A tyrosine on a loop, just past the end of a helix, is the landmark of this site on Stage V sporulation protein S from Desulfitobacteriaceae. The helix itself is rich in small residues, alanine and glycine, and carries a histidine near its end. The binder is a 91-residue minibinder with three helices.

Target sequence: MENNSIGRKVTLKVGGNTNPIALKAAIAGHLSYGGNTVLLDCIGVAPNYIATKAIILLRGHLSTVGKNLEAYPIFHEVMVDNPTDSPVKTGIRWILDLR

Starting binder sequence: SMKTLNELISEAIDFVDRALNRLAGLAKKDVSAFAEEAEKEVARLRKELEDYIKNGGEKLDAGLSAAQRARKIEQVRAILNTVVEALKMAQ

The predicted pose of the binder on its target:
């Protein structure tokens, strides 16, 4: 029974024009529903800034209800749709969990 | 056409996952239109649940006790509220 309640990993790709408030809301939803781990895949400066802003805003929101958002980045290779040289680029993956 | 509670739960889960995944990629200018679209689907699913409650849906779930049905009904409501709360937060 306990193994059946272990959440799944949900991967969200963060774009350069993603609204950080909408991203925060989607992360909050996935974290609250089913105990999911959320992974944010970011290539480049703009998506990483948007992800960082969403994480900071979400940590503030969750702290008011007694929850702690754990967030840490790792390097992660991602496939890109229209590569000029390589179909794989190195980005940052933010790993998000409730503690 | 009337669905069992497990079918309603499954449909609500599928909708929430798709709605949250779309929301995560939206630019600011697109959030209001998406919220309107998503609220219509929430309303539709809530109506399906209310039709179950009012129109004898328990006959489709005769193997469940009244307490089991009540828990599953609340589960559908809670799942749909996840989307509603996310849309409020996004706006």
């Amino acid at each position: 029974m306990e193994n059946n309640s272990i959440g799944r990993k949900v991967t969200l790709k963060v774009g350069g024009n993603t609204n950080p408030i909408a991203l925060k809301a989607a992360i909050a939803g996935h974290l609250s529903y089913g105990g999911n781990t959320v992974l944010l895949d970011c290539i480049g400066v703009a998506p990483n800034y948007i992800a960082t802003k969403a994480i900071i805003l979400l940590r503030g929101h969750l702290s008011t209800v007694g929850k702690n958002l754990e967030a840490y980045p790792i390097f992660h290779e991602v496939m890109v749709d229209n590569p000029t040289d390589s179909p794989v680029k190195t980005g940052i993956r933010w790993i998000l969990d409730l503690r | 056409s009337m669905k069992t509670l497990n079918e309603l739960i499954s449909e609500a889960i599928d909708f929430v996952d798709r709605a949250l995944n779309r929301l995560a990629g939206l630019a600011k200018k697109d959030v209001s239109a998406f919220a309107e679209e998503a609220e219509k689907e929430v309303a539709r699913l809530r109506k399906e649940l209310e039709d179950y409650i009012k129109n004898g849906g328990e006959k489709l779930d005769a193997g469940l006790s009244a307490a089991q049905r009540a828990r599953k009904i609340e589960q559908v409501r809670a799942i749909l509220n996840t989307v509603v709360e996310a849309l409020k937060m996004a706006q």

Every structure and change in binding described here comes from a computational model, not from an experiment. Each round mutates the binder and is compared with the parent sequence, meaning the best design so far.

## Round 1: positions 13 and 28

The binder's Ile13, in helix 1, rests against the target's Tyr33, and its Lys28, in helix 2, against the target's Asn19. What do Ile13Phe and Lys28Glu do together?

Result: The pair comes out ahead in the prediction and becomes the parent sequence. Phe13 touches the target's Arg8 as well as Tyr33, Glu28 stays against Asn19, and the binder's Ile79 loses contact with Tyr33. The broad ring may cover more surface, but this round cannot divide the credit.

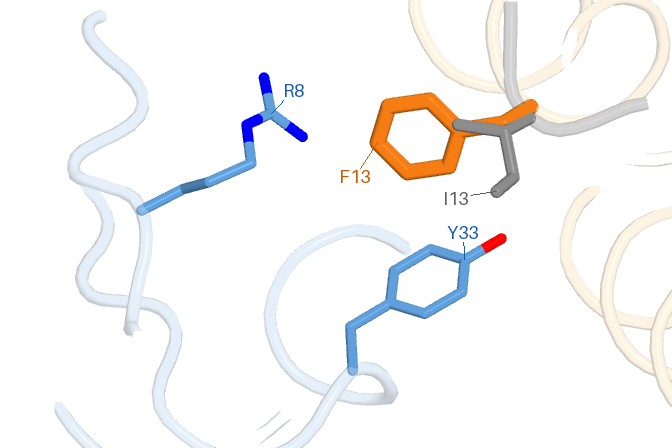
Ile13Phe by the target's Arg8 and Tyr33, with the old side chain gray, the new one orange and target residues blue. The close-ups each come from a single predicted structure, whose polar contacts are dashed; the description keeps to bonds found in a majority of the models.

## Round 2: position 21

Asn21, in helix 1, hydrogen-bonds to the target's His30. How does Asn21Gln, the same amide on a longer arm, fare?

Result: It comes out far behind in the prediction. Gln21 only grazes the target's Val10, Thr11, Leu12 and His30, and the hydrogen bond is gone. Such bonds depend on distance and angle, so the extra carbon probably misplaces the amide.

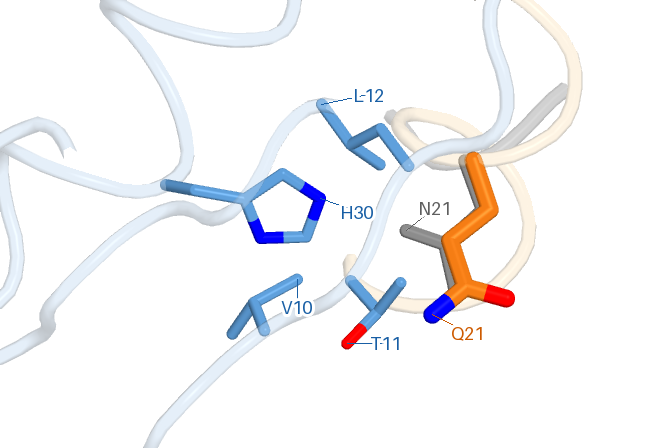
Asn21Gln with the target's Val10, Thr11, Leu12 and His30.

## Round 3: position 16

Val16, in helix 1, only brushes the target's Tyr33. What follows from Val16Lys?

Result: The prediction puts it ahead, and it becomes the parent sequence. Lys16 lies against Tyr33, despite a like charge nearby on the target's Arg8. In helix 3 of the binder, Gln75 gains a hydrogen bond to Tyr33 and Ile79 touches it again. A slim, flexible chain may help the binder settle around the ring.

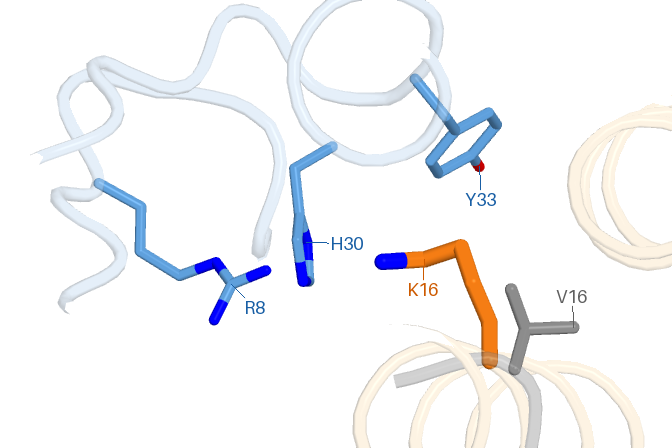
Val16Lys with the target's Arg8, His30 and Tyr33.

## Round 4: position 10

Ser10, in helix 1, has no lasting contact with the target. Does Ser10Tyr change anything?

Result: It comes out level in the prediction, and the parent sequence stays. Tyr10 finds no steady partner either, so the position probably lies outside the interface.

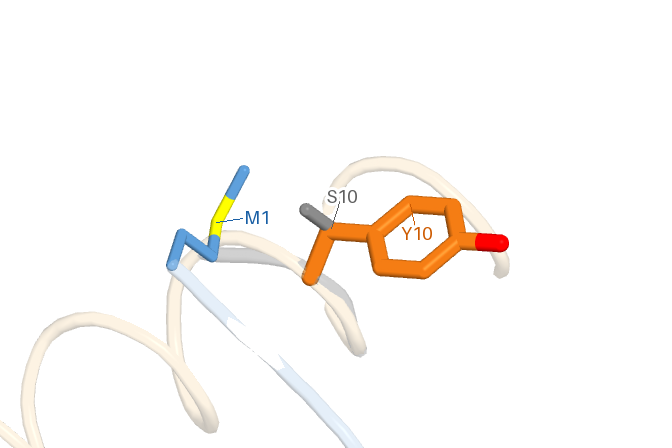
Ser10Tyr with the target's Met1.

## Round 5: position 26

Leu26, in the loop after helix 1, forms a backbone-to-backbone hydrogen bond with the target's Asn19. What does Leu26Gln do?

Result: The prediction has the two about even, so the mutation is not kept. Gln26 makes the same bond, which needs no side-chain atoms.

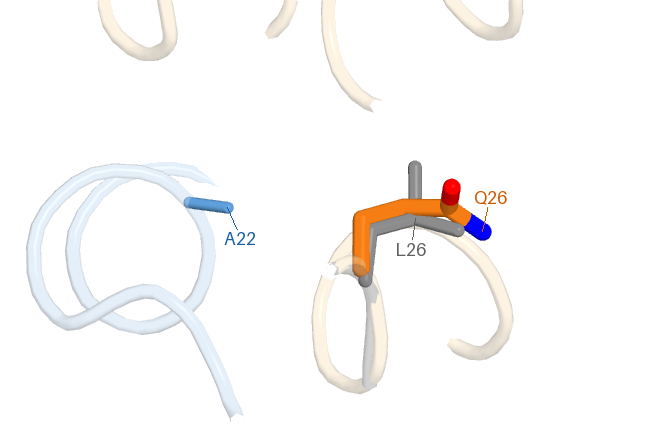
Leu26Gln with the target's Ala22.

## Round 6: position 20

Leu20, in helix 1, sits against the target's Gly29 and His30. What happens with Leu20Tyr?

Result: The variant falls far behind in the prediction, with no reliable bound arrangement to inspect. Glycine lets a partner come close to the helix backbone, and a rigid ring may be too large for that close fit.

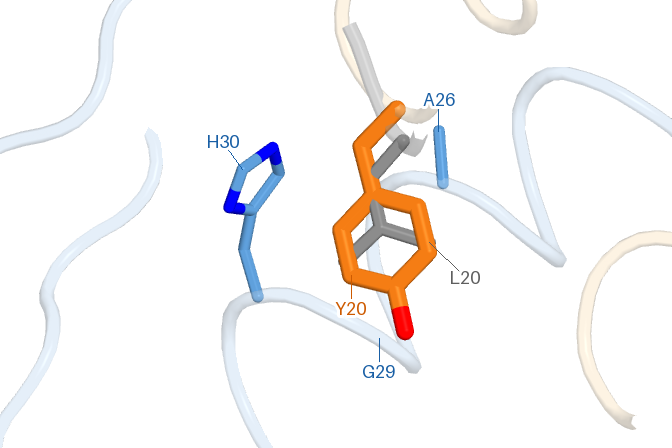
Leu20Tyr with the target's Ala26, Gly29 and His30.

## Round 7: positions 28 and 82

Glu28 touches the target's Asn19, while Thr82, in helix 3, lies on the target's Gly29 and Tyr33. How do Glu28Asp and Thr82Asp fare?

Result: They come out behind in the prediction, despite new hydrogen bonds from Asp28 to Asn19, Asp82 to the target's Ser32, and the binder's Lys16 to the Gly29 backbone. Position 82 no longer packs on Gly29 and Tyr33. That loss, or the cost of stripping water from a carboxylate, may outweigh the gains, though neither mutation is tested alone.

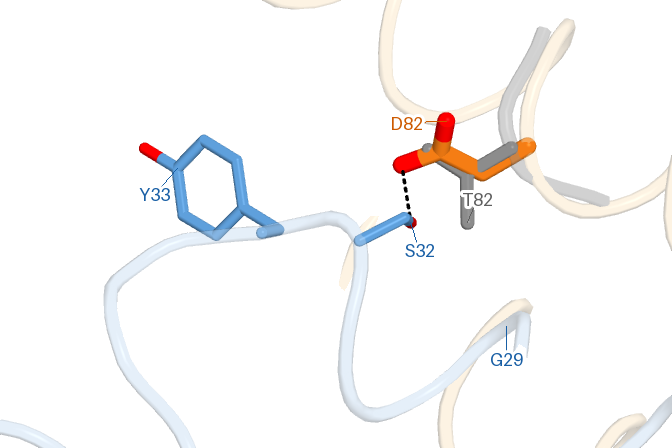
Thr82Asp with the target's Gly29, Ser32 and Tyr33.

## Round 8: positions 10 and 89

Ser10 has no steady partner, whereas Met89, in helix 3, reaches the target's Lys24, Ala25, Ala28 and His61. What comes of Ser10Glu with Met89Leu?

Result: The pair ties with the parent sequence in the prediction and is set aside. Glu10 remains out of contact, and Leu89 retains only Ala25 and His61. A shorter hydrophobic chain appears to suffice.

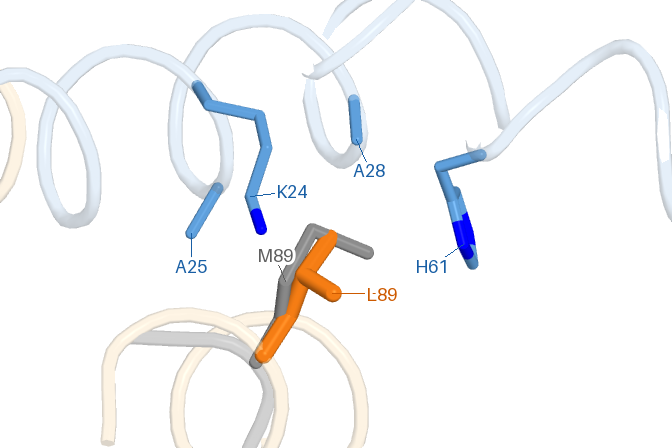
Met89Leu with the target's Lys24, Ala25, Ala28 and His61.

## Round 9: positions 16 and 28

Lys16 lies on the target's Tyr33 near Arg8, and Glu28 touches the target's Asn19. What do Lys16Phe and Glu28Lys bring?

Result: The prediction leaves them far behind. Phe16 contacts the target's Gly29, His30 and Tyr33, and Lys28 still meets Asn19. These contacts do not explain the drop, though the ring could crowd the patch that the binder's Leu20 occupies.

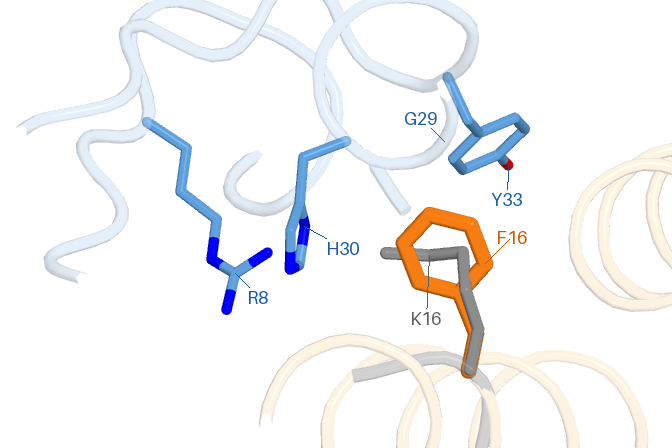
Lys16Phe with the target's Arg8, Gly29, His30 and Tyr33.

## Round 10: positions 16 and 90

Lys16 again starts against the target's Tyr33, and Ala90, in helix 3, skims the target's Ile21, Ala22 and Ala25. How does Lys16Arg combined with Ala90Phe do?

Result: This variant comes out far behind in the prediction, and its placement on the target is uncertain. Arginine's broad charged tip may sit poorly near the target's Arg8, or Phe90 may lack room; the two cannot be separated.

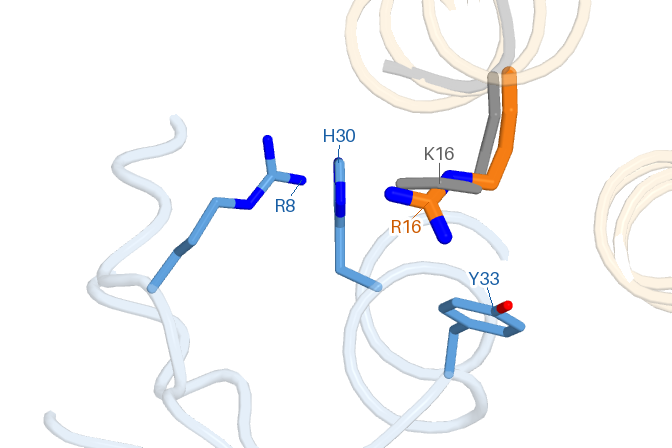
Lys16Arg with the target's Arg8, His30 and Tyr33.

## Round 11: positions 21 and 24

Asn21 bonds to the target's His30, and Ala24, also in helix 1, touches the target's Leu12. What is the effect of Asn21Leu plus Ala24Phe?

Result: Far behind is where the prediction puts them, without a dependable complex. Leucine's side chain cannot hydrogen-bond, and phenylalanine may overfill alanine's space. Either could be responsible.

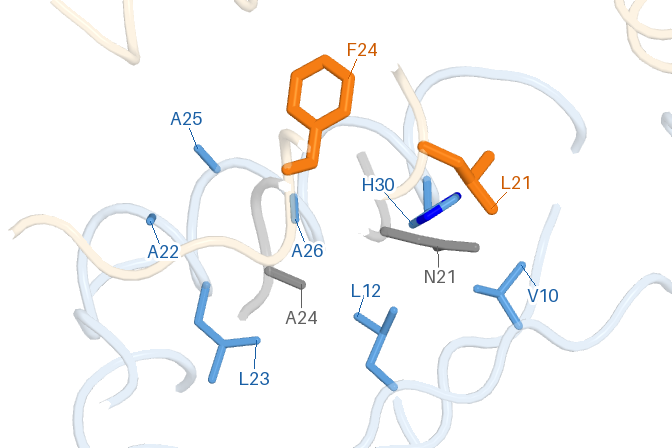
Asn21Leu and Ala24Phe laid onto the earlier design's pose, with the target's Val10, Leu12, Ala22, Leu23, Ala25, Ala26 and His30.

## Round 12: position 82

Thr82 rests on the target's Gly29 and Tyr33. What does Thr82Val, a methyl in place of the hydroxyl, do?

Result: It draws level in the prediction and is not adopted. Val82 keeps both contacts, although the binder's Lys16 slips off Tyr33. Shape seems to matter more here than the hydroxyl.

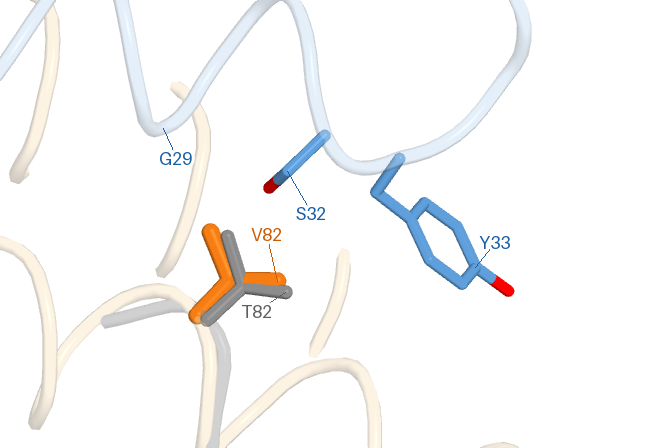
Thr82Val with the target's Gly29, Ser32 and Tyr33.

## Round 13: position 21

Asn21 holds its hydrogen bond to the target's His30. How does Asn21Lys compare?

Result: Lysine comes out behind in the prediction. It lies against the target's Leu12 instead of bonding to His30, and the binder's Lys16 leaves Tyr33. As with glutamine, the missing bond is the likely cause, perhaps partly offset here by the new packing.

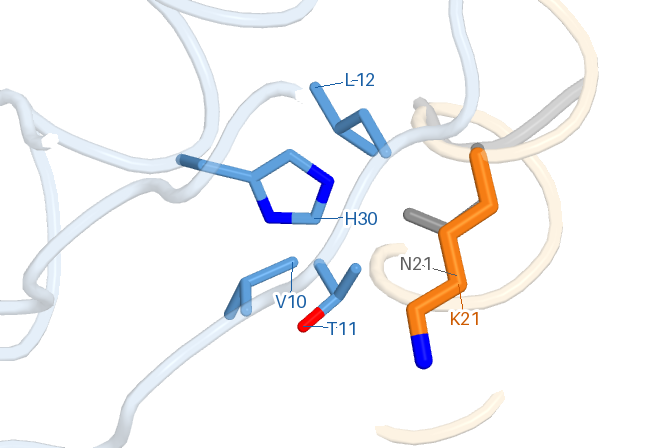
Asn21Lys with the target's Val10, Thr11, Leu12 and His30.

## Round 14: position 13

Phe13 touches the target's Arg8 and Tyr33. What happens with Phe13Leu?

Result: The prediction shows no real difference, and Phe13 stays. Leu13 keeps Tyr33 but gives up Arg8, which suggests that neither the ring nor the arginine contact is essential.

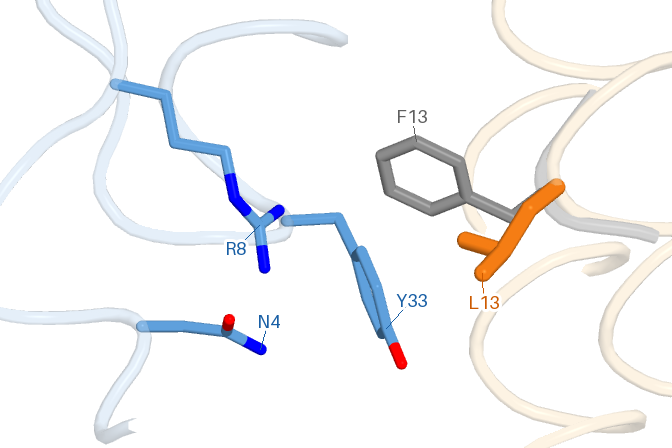
Phe13Leu with the target's Asn4, Arg8 and Tyr33.

## Round 15: position 28

Glu28 sits against the target's Asn19. What does Glu28Lys do alone?

Result: It comes out even in the prediction and is not kept. Lys28 touches Asn19 too, so charge seems unimportant beside this neutral partner. That points to Lys16Phe as the cause of the drop in round 9, and less directly to Ile13Phe for the gain in round 1.

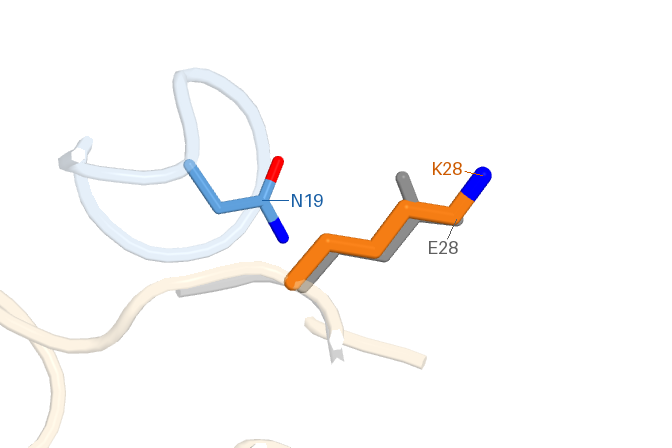
Glu28Lys with the target's Asn19.

## Round 16: positions 13 and 26

Phe13 meets the target's Arg8 and Tyr33, and the Leu26 backbone bonds to the target's Asn19. How do Phe13Leu and Leu26Lys fare together?

Result: Neither ahead nor behind in the prediction, they leave the parent sequence in place. Leu13 again touches Tyr33, and Lys26 preserves the backbone bond, apparently indifferent to its side chain.

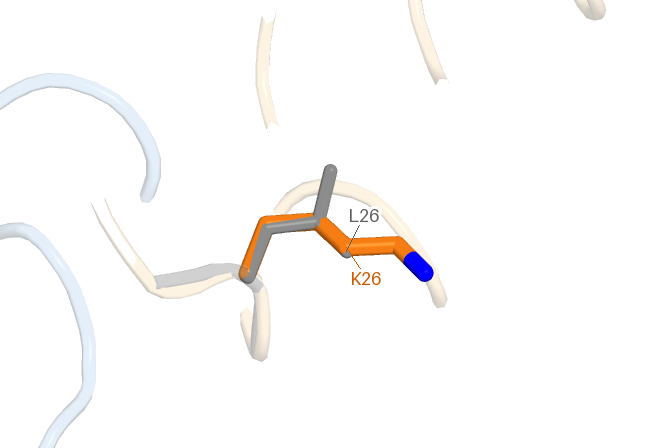
Leu26Lys, with no target residue close enough to be drawn.

## Round 17: positions 10 and 79

Ser10 has no regular contact, and Ile79, in helix 3, leans on the target's Tyr33. What follows from Ser10Lys with Ile79Leu?

Result: The prediction rates the pair about level, so it is not carried forward. Lys10 gains no steady partner. Leu79 keeps Tyr33, while the binder's Lys16 and Thr82 lose it, so the packing around this ring seems able to rearrange at little cost.

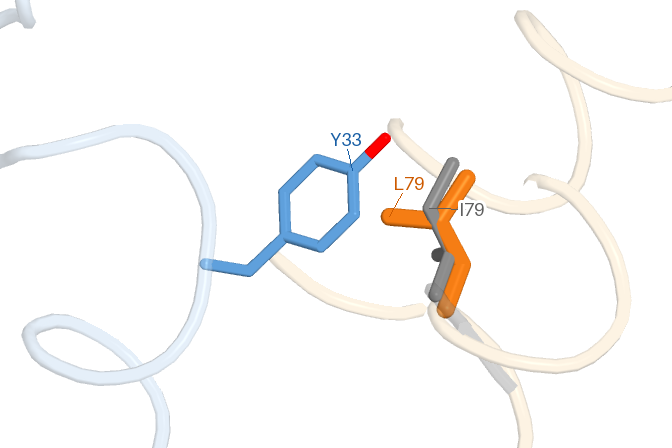
Ile79Leu with the target's Tyr33.

## Round 18: position 13

Phe13 lies against the target's Arg8 and Tyr33. What does the added hydroxyl of Phe13Tyr do?

Result: It comes out level in the prediction, and the parent sequence stands. Tyr13 keeps both contacts and adds a hydrogen bond to Arg8, which may merely replace bonds to water.

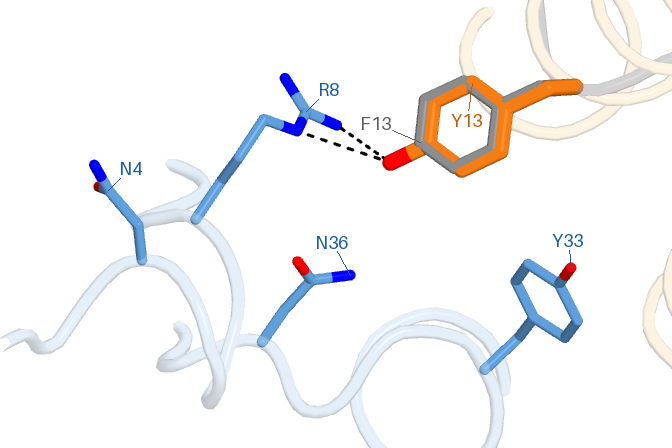
Phe13Tyr with the target's Asn4, Arg8, Tyr33 and Asn36.

## What the target wants

The best design is the parent sequence from round 3, carrying Ile13Phe, Val16Lys and Lys28Glu. It comes out far ahead of the start in the prediction, with a confidently modelled interface.

Final binder sequence: SMKTLNELISEAFDFKDRALNRLAGLAEKDVSAFAEEAEKEVARLRKELEDYIKNGGEKLDAGLSAAQRARKIEQVRAILNTVVEALKMAQ

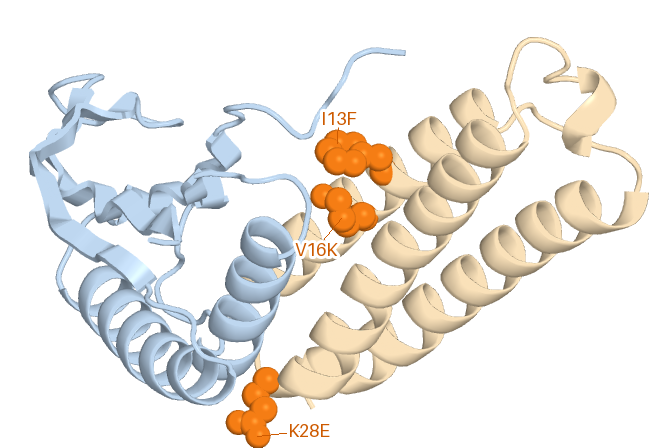
The whole final complex, with the target pale blue, the binder pale orange and side chains that differ from the start as orange spheres.

The predictions favor surrounding the target's Tyr33, here with the binder's Phe13, Lys16, Gln75, Ala78, Ile79 and Thr82. Position 13 accepts phenylalanine, tyrosine or leucine, position 16 does best with lysine among those tried, and position 82 suits a compact threonine or valine.

They are stricter around the target's Gly29 and His30, favoring leucine at binder position 20 and the short amide of Asn21. The binder's Asp17 forms a salt bridge with the target's Arg8, and its Leu23 and Ala86 cover alanines on the target helix, though none of these is varied. Position 89 takes methionine or leucine, while positions 10, 26 and 28 tolerate quite different side chains.

The predictions argue against aromatic rings at binder positions 16 and 20 and against losing the bond to the target's His30. Aspartate at 82, arginine at 16 and phenylalanine at 24 or 90 are also suspect, although each falls behind only alongside another mutation.